Designing an antibody against bacteriohemerythrin

The target is bacteriohemerythrin from Dechloromonas, a member of a family of oxygen-binding iron proteins. The site is a mostly helical surface with adjoining loops, where aromatic and small side chains lie between acidic ones.

Target sequence: MTEQVVVPLTGIEEIDQQHTQLVKCLDDLQDYIGSSYGFAAGFTALNTLMDYTRFHFAFEEQLLGQWNYPHLDNHIAEHKAIADDVAALWDGIEAGQEIDEKMVQTIRGWILDHIKAEDLQYANFLADSALP

The binder is an antibody Fv with a heavy chain (HC) and a light chain (LC), each numbered sequentially as shown. Residues without a chain label belong to the target.

Starting design: VH: EVQLQESGPSLVKPSQTLSLTCSVTGDSITLDAWSWIRKFPGNKLEYMGYIFNPRRISYHPSLKSRISITRDTSKNQYYLQLNSVTTEDTATYYCASLLGDVWGAGTTVTVSS VL: DIVLTQSPATLSVTPGDSVSLSCRASQSVSKYFHWYQQKSHESPRLLIKYASTLESGIPSRFSGSGSGTDFTLSINSVETEDFGMYFCQQLYDDVVTFGGGTKLEIK

The predicted pose of the binder on its target:
Amino acid sequence: MTEQVVVPLTGIEEIDQQHTQLVKCLDDLQDYIGSSYGFAAGFTALNTLMDYTRFHFAFEEQLLGQWNYPHLDNHIAEHKAIADDVAALWDGIEAGQEIDEKMVQTIRGWILDHIKAEDLQYANFLADSALP
Amino acid sequence: EVQLQESGPSLVKPSQTLSLTCSVTGDSITLDAWSWIRKFPGNKLEYMGYIFNPRRISYHPSLKSRISITRDTSKNQYYLQLNSVTTEDTATYYCASLLGDVWGAGTTVTVSS
Amino acid sequence: DIVLTQSPATLSVTPGDSVSLSCRASQSVSKYFHWYQQKSHESPRLLIKYASTLESGIPSRFSGSGSGTDFTLSINSVETEDFGMYFCQQLYDDVVTFGGGTKLEIK
Repeated sequence: MTEQVVVPLTGIEEIDQQHTQLVKCLDDLQDYIGSSYGFAAGFTALNTLMDYTRFHFAFEEQLLGQWNYPHLDNHIAEHKAIADDVAALWDGIEAGQEIDEKMVQTIRGWILDHIKAEDLQYANFLADSALP
Repeated sequence: EVQLQESGPSLVKPSQTLSLTCSVTGDSITLDAWSWIRKFPGNKLEYMGYIFNPRRISYHPSLKSRISITRDTSKNQYYLQLNSVTTEDTATYYCASLLGDVWGAGTTVTVSS
Repeated sequence: DIVLTQSPATLSVTPGDSVSLSCRASQSVSKYFHWYQQKSHESPRLLIKYASTLESGIPSRFSGSGSGTDFTLSINSVETEDFGMYFCQQLYDDVVTFGGGTKLEIK
């Protein structure tokens, strides 16, 4: 059973649906940590989250490019910063680090903070730019 | 796009070692964990094991005494060795990602004298 | 290791019927449980991951439910392309296992 985490709505239907799916992936990974588990369960949950995050970031960048969002370069830079941080965590897992509560909370913070701060910024831009 | 391709002999004699190679293209094998799976004549699947890295390998208990899964990151390949085969090891062998979202086409191996 | 028991072994249906396939685990696997389809002469295809999440590209007539020990794959309005083998898989512990399979065949 997935727990629903409240994230701010952007008002953009496809983005809000993808944010809901991202939260589900994060909750699935969190549930792994709270149960008795083998490596395969944790690894596949993490890998699913990472694949969906890459998909979502690419979708946003394309959409914002189509809108001529003036802060697109900053948004791409934030996506790259998260991707680099995740790559460093992956190197640690390759080297033998366990997928644990601290790692999950770190990833969760990166993604949810990005959604709250950066994604709402472009949603507000679109709302302010809309003309009747 | 990630693609997987199995290669190796189609015929192996009883008591010999079956050796198969999976070639991975489109991504580095260090970015996922990789499985060997086989399908017997009767439509039964058996999960043989997976490798993430040399320190994180899992084998099905029924095969543990005779199976080895290894990888070579410089060739972007991983391997199956199955020792002391019998006719009951006749199957189609697949390589796949651990999640199971990417599969090779499979290679049929017959164990016969 | 965790044993997965699929039932029925064979299910004969007419296209347009709705069906349910069952898989029972010998111990709880929480939601670390997948469903696969394998048609003749093809590699297996992931349908449902984590008991209920539909894999990208899989038709919405497929759905999964269950948690713990009892899992169900449902197909609403079976199409001719759906006939073949269906396998459940658990990956809760380090030893990943498959169920014995259910053959979905035309009546």

Every structure and binding outcome here is computed rather than measured. In the starting model, the HC loops cover Phe39, Phe43 and the stretch from Trp90 to Glu98, while the LC reaches from Lys24 to Ala45. Each mutant is made from the best design so far, the baseline, and compared with it.

HC Thr30Ser leaves predicted affinity about the same. This CDR-H1 residue forms a hydrogen bond to Trp90 through its backbone, and serine does so too. Threonine's extra methyl group appears to contribute little, and the starting design remains the baseline.

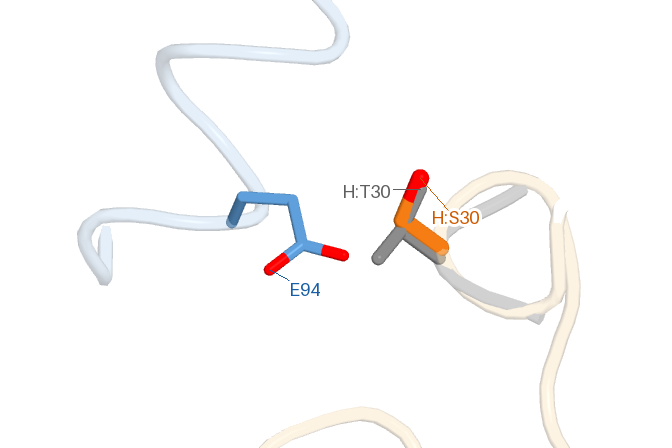
HC Thr30Ser beside Glu94, with the old side chain in gray, the new one in orange and the target in blue. Each close-up shows one of several predicted models, with close polar atoms joined by dashes; some don't hold up in repeat predictions, and the text doesn't count them.

With LC Asp94Gln, predicted affinity rises. The aspartate in CDR-L3 only grazes Gly38, Phe39 and Ala40, whereas glutamine rests against Gly38. A longer, neutral side chain may suit this uncharged patch better. Elsewhere, HC Phe52 gains contact with Trp90 and HC Leu99 with Phe43, although some contacts with Thr44 disappear. This mutant becomes the baseline.

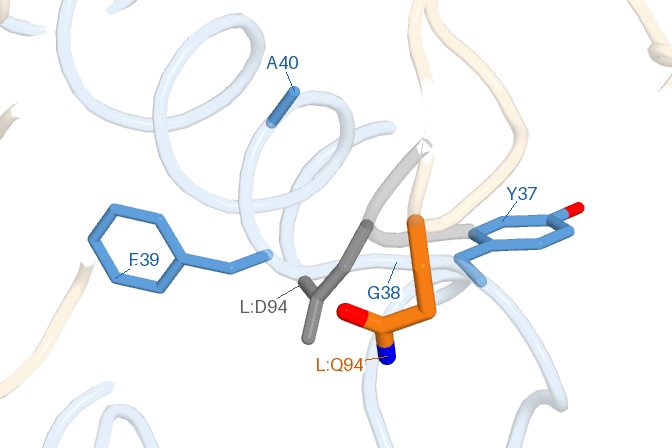
LC Asp94Gln with Tyr37, Gly38, Phe39 and Ala40.

The HC Leu98Phe mutant is expected to be a much weaker binder and is dropped. Both side chains lie against Ala40 and Phe43, so the partners of this CDR-H3 position do not explain the difference. Nearby, however, HC Tyr50 loses Ala40 and HC Leu99 loses Phe43, which suggests that the larger ring displaces its neighbors.

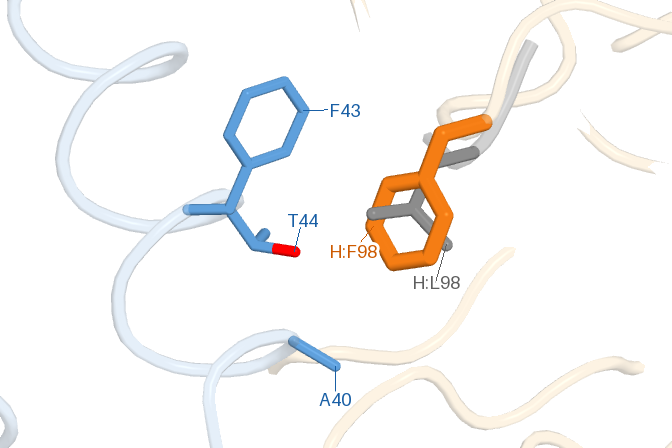
HC Leu98Phe with Ala40, Phe43 and Thr44.

Predicted affinity falls sharply with HC Phe52Asn. The phenylalanine in CDR-H2 nestles among Phe39, Phe43, Trp90, Ile93 and Glu94, and asparagine retains only Phe39. A small polar amide is probably a poor filler for this largely hydrophobic space. New hydrogen bonds from HC Arg56 to the backbone of Gly96 and Gln97 do not make up the loss, so phenylalanine stays.

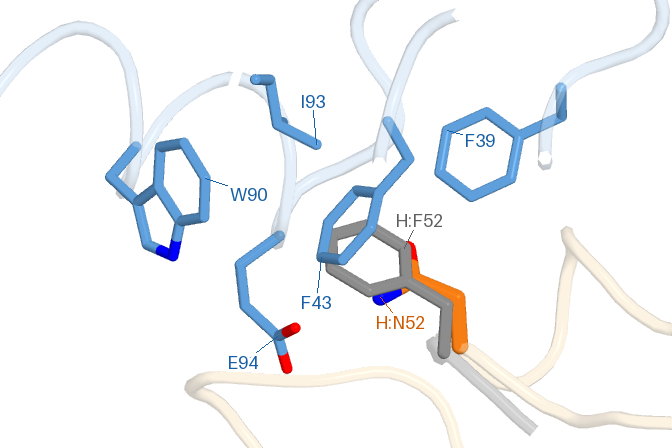
HC Phe52Asn among Phe39, Phe43, Trp90, Ile93 and Glu94.

HC Ala33Leu is predicted to boost binding. Alanine at this CDR-H1 position touches Phe43, while leucine reaches Phe39 and Ala40, taking over from HC Tyr50. HC Leu31 now settles against Phe43 and Trp90, and HC Asn53 adds a hydrogen bond to the Ile93 backbone, though HC Thr30 loses its bond to Trp90. Better coverage of the aromatic patch is a plausible reason for the gain. The mutation joins LC Asp94Gln in the baseline.

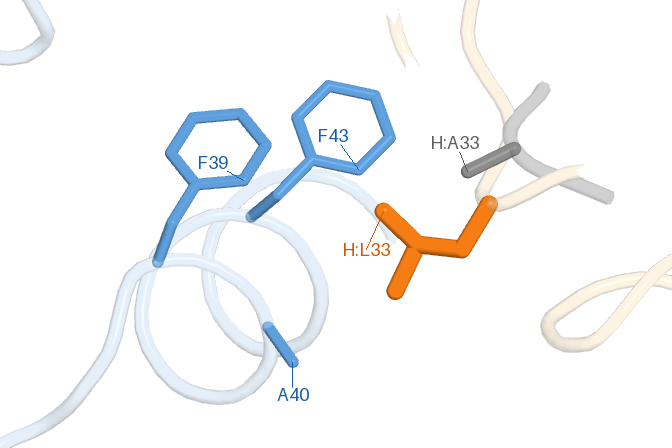
HC Ala33Leu with Phe39, Ala40 and Phe43.

For HC Thr30Arg, predicted affinity is lower. Threonine now lies against Glu94, and arginine does the same without forming the salt bridge its charge would allow. Meanwhile HC Leu31 comes away from Phe43 and Trp90. The long side chain may disturb the loop's hydrophobic packing for little return, and the baseline keeps threonine.

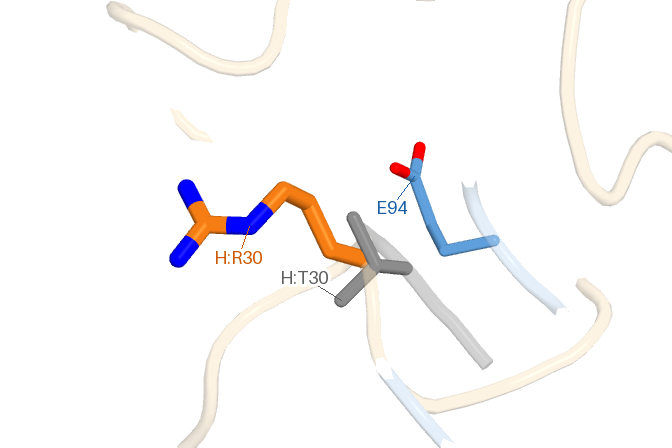
HC Thr30Arg beside Glu94.

LC Leu91Tyr is predicted to diminish binding and is set aside. Leucine in CDR-L3 contacts Ala40 and Thr44, and its backbone forms a hydrogen bond with the backbone of Ala41. Tyrosine touches all of these residues but lacks that bond. Making room for the ring may pull the two backbones out of alignment.

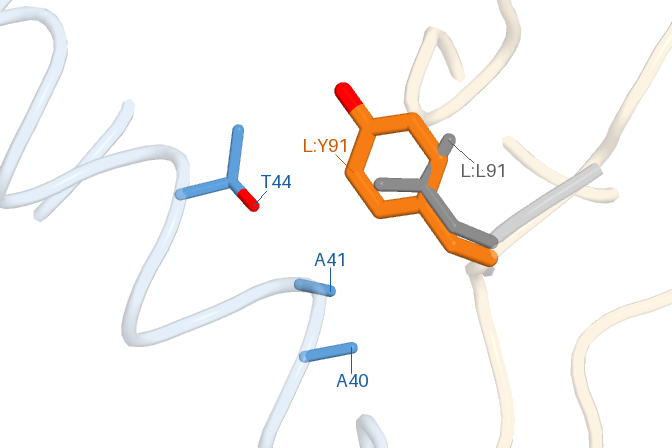
LC Leu91Tyr with Ala40, Ala41 and Thr44.

LC Gln94Asp restores the original residue, and predicted affinity falls. Aspartate trades glutamine's contact with Gly38 for a hydrogen bond to the Phe39 backbone. That bond may not repay the cost of taking a charged group partly out of water. Glutamine is thus preferred with either alanine or leucine at HC position 33, and it stays.

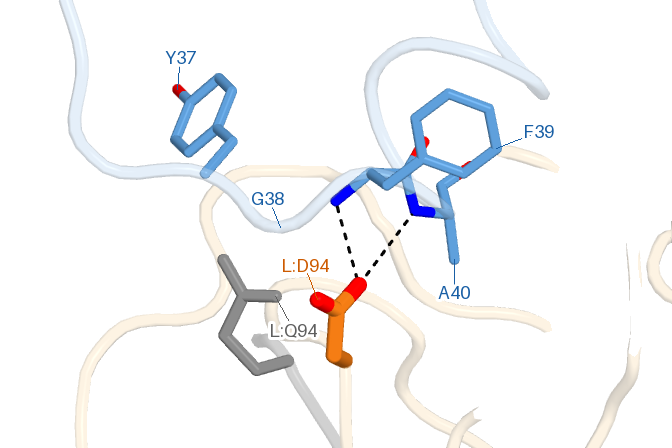
LC Gln94Asp with Tyr37, Gly38, Phe39 and Ala40.

The LC Lys31Asn mutant is expected to be a weaker binder. Lysine in CDR-L1 makes a salt bridge with Asp28, while the shorter, neutral asparagine hardly reaches Asp28 or Lys24. Losing the charge pair is the likeliest cause, although LC Tyr50 also loses its packing against Thr44. Lysine is retained.

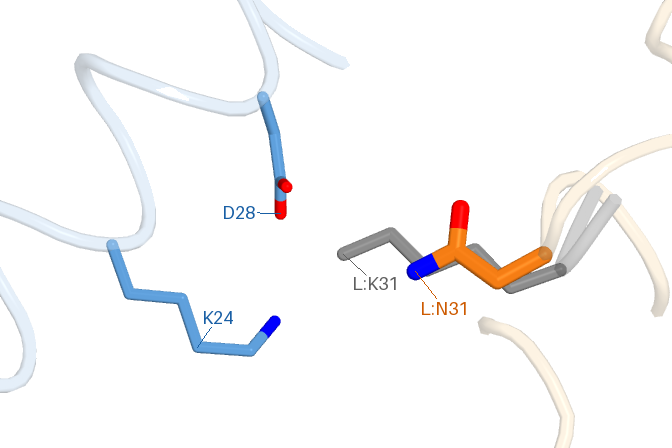
LC Lys31Asn with Lys24 and Asp28.

With HC Asp32Trp, predicted affinity is far lower, and the baseline is unchanged. The aspartate in CDR-H1 only brushes Phe43, whereas tryptophan presses against Phe43 and Asn47. At the same time, HC Leu31 and HC Leu99 both lose Phe43. The bulky indole seems to compete for a surface that the leucines already cover well.

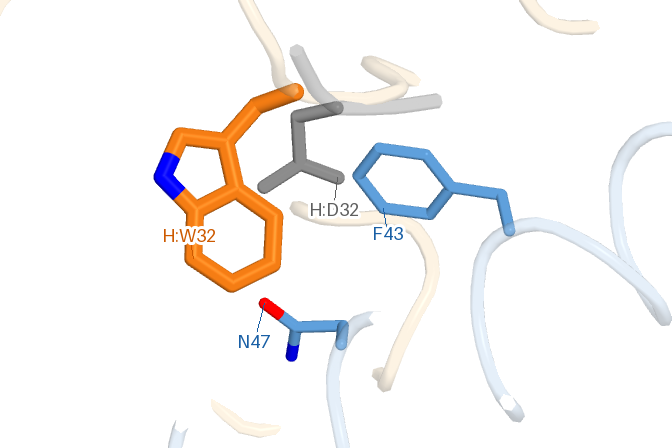
HC Asp32Trp with Phe43 and Asn47.

HC Tyr50Phe is predicted to diminish binding. Tyrosine in CDR-H2 makes only glancing contact with Phe39 and Ala40, and without the hydroxyl the ring sits against both. The contacts offer no clear explanation, since the only loss is the bond from HC Asn53 to the Ile93 backbone. Tyrosine remains in place.

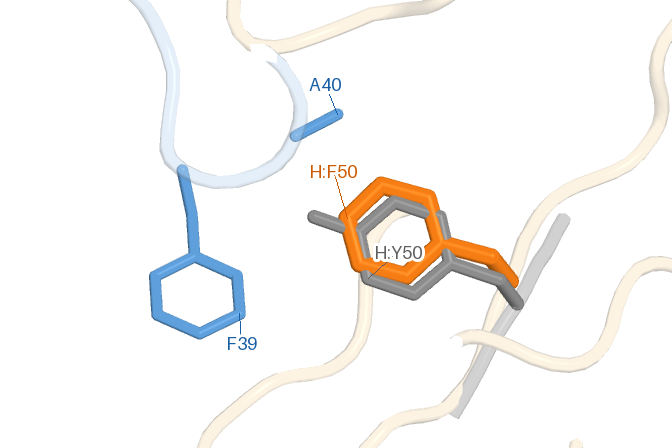
HC Tyr50Phe with Phe39 and Ala40.

Predicted affinity falls with HC Leu99Gln. Leucine in CDR-H3 spreads across Phe43, Thr44 and Asn47, and glutamine exchanges this packing for a hydrogen bond to Thr44. HC Leu31 loses Phe43 as well. Broad nonpolar contact appears to be worth more on this helix face than the polar bond, so leucine is kept.

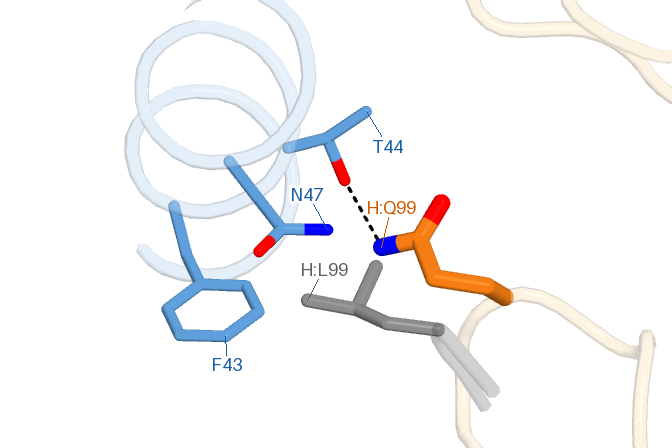
HC Leu99Gln with Phe43, Thr44 and Asn47.

The LC Leu91Pro mutant is expected to be a far weaker binder and is discarded. Proline preserves the backbone hydrogen bond with Ala41 but gives up the contacts with Ala40 and Thr44, and its ring may also strain the loop. Tyrosine keeps the packing and loses the bond, so together these mutants suggest that the position needs both.

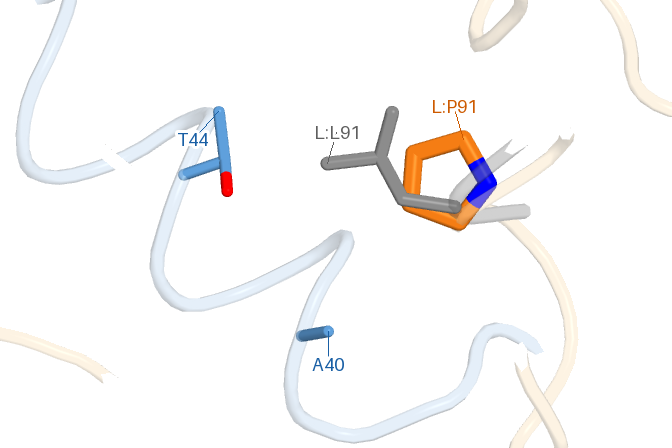
LC Leu91Pro with Ala40 and Thr44.

For HC Asn53Ser, predicted affinity is lower. Asparagine in CDR-H2 forms hydrogen bonds to the backbone of Ile93 and Glu94. Serine touches Glu94 and keeps the bond there, but misses Ile93, and HC Leu31 loses Phe43 and Trp90. The shorter side chain may hold the HC loops in a less favorable position. The mutation is not adopted.

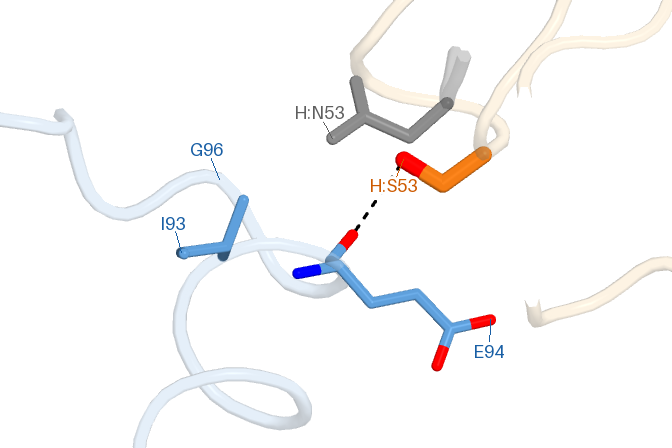
HC Asn53Ser with Ile93, Glu94 and Gly96.

HC Asn53Gly is predicted to diminish binding greatly. Glycine makes neither of asparagine's hydrogen bonds and scarcely meets Glu94. HC Leu31 again loses Phe43 and Trp90, and HC Leu33 loses Ala40. The decline from asparagine through serine to glycine suggests that a polar side chain anchors the loop to this helix end, with glycine's flexibility perhaps adding to the cost. Asparagine stays.

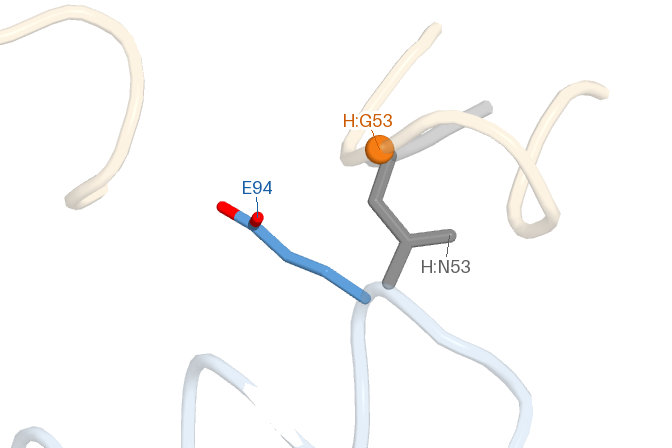
HC Asn53Gly beside Glu94, with the old binder superimposed on the new pose.

With LC Tyr92Leu, predicted affinity is higher, and the mutation enters the baseline. Leucine in CDR-L3 keeps tyrosine's contact with Tyr37 and its backbone-to-backbone hydrogen bond with Gly38. The hydrogen bond to Ser36 disappears, as does the one from HC Asn53 to Ile93, so neither looks essential. No new contact explains the gain, though leucine may simply fit more easily beside Tyr37.

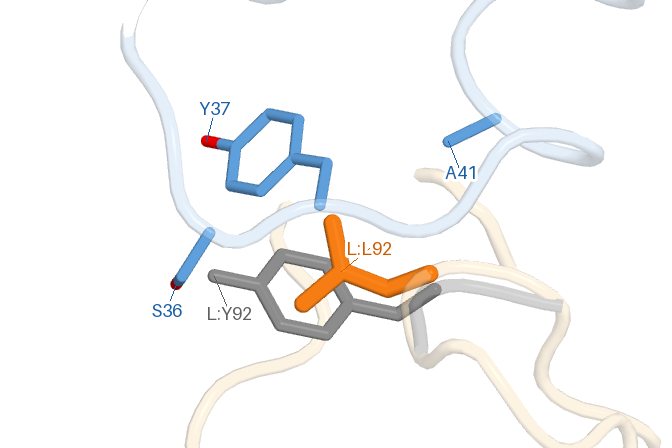
LC Tyr92Leu with Ser36, Tyr37 and Ala41.

The best design overall combines HC Ala33Leu, LC Tyr92Leu and LC Asp94Gln. It is expected to be a much stronger binder than the starting antibody, and its interface is predicted with confidence.

Final design: VH: EVQLQESGPSLVKPSQTLSLTCSVTGDSITLDLWSWIRKFPGNKLEYMGYIFNPRRISYHPSLKSRISITRDTSKNQYYLQLNSVTTEDTATYYCASLLGDVWGAGTTVTVSS VL: DIVLTQSPATLSVTPGDSVSLSCRASQSVSKYFHWYQQKSHESPRLLIKYASTLESGIPSRFSGSGSGTDFTLSINSVETEDFGMYFCQQLLDQVVTFGGGTKLEIK

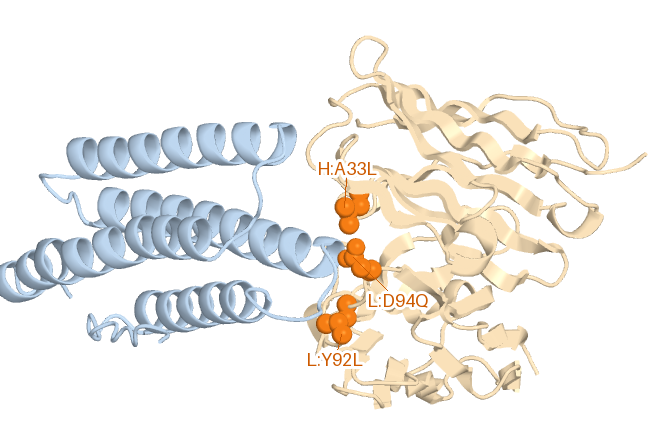
The final complex, with the target in pale blue, the binder in pale orange and the mutated side chains as orange spheres.

Against this target, the predictions favor a well-fitted hydrophobic cover over Phe39, Phe43, Trp90 and their neighbors. HC Phe52 supplies an aromatic ring, supported by leucines at HC positions 31, 33 and 99. In the LC, leucines at positions 91 and 92 combine side-chain packing with backbone hydrogen bonds to Ala41 and Gly38, and neutral glutamine is preferred to aspartate at position 94.

Around that core, the models favor specific polar partners: HC Asn53 for the Glu94 backbone and LC Lys31 for Asp28. HC Arg71 also pairs with Glu94, and LC Tyr50 bonds to Thr44 and Thr48, although no mutant tests either residue.

The predictions argue against bulkier replacements for HC Thr30, HC Asp32, HC Leu98 and LC Leu91, and against polar amides in place of HC Phe52 or HC Leu99. They also disfavor proline at LC position 91, shortening HC Asn53 and removing the hydroxyl of HC Tyr50. A new contact is best weighed against the packing it may displace.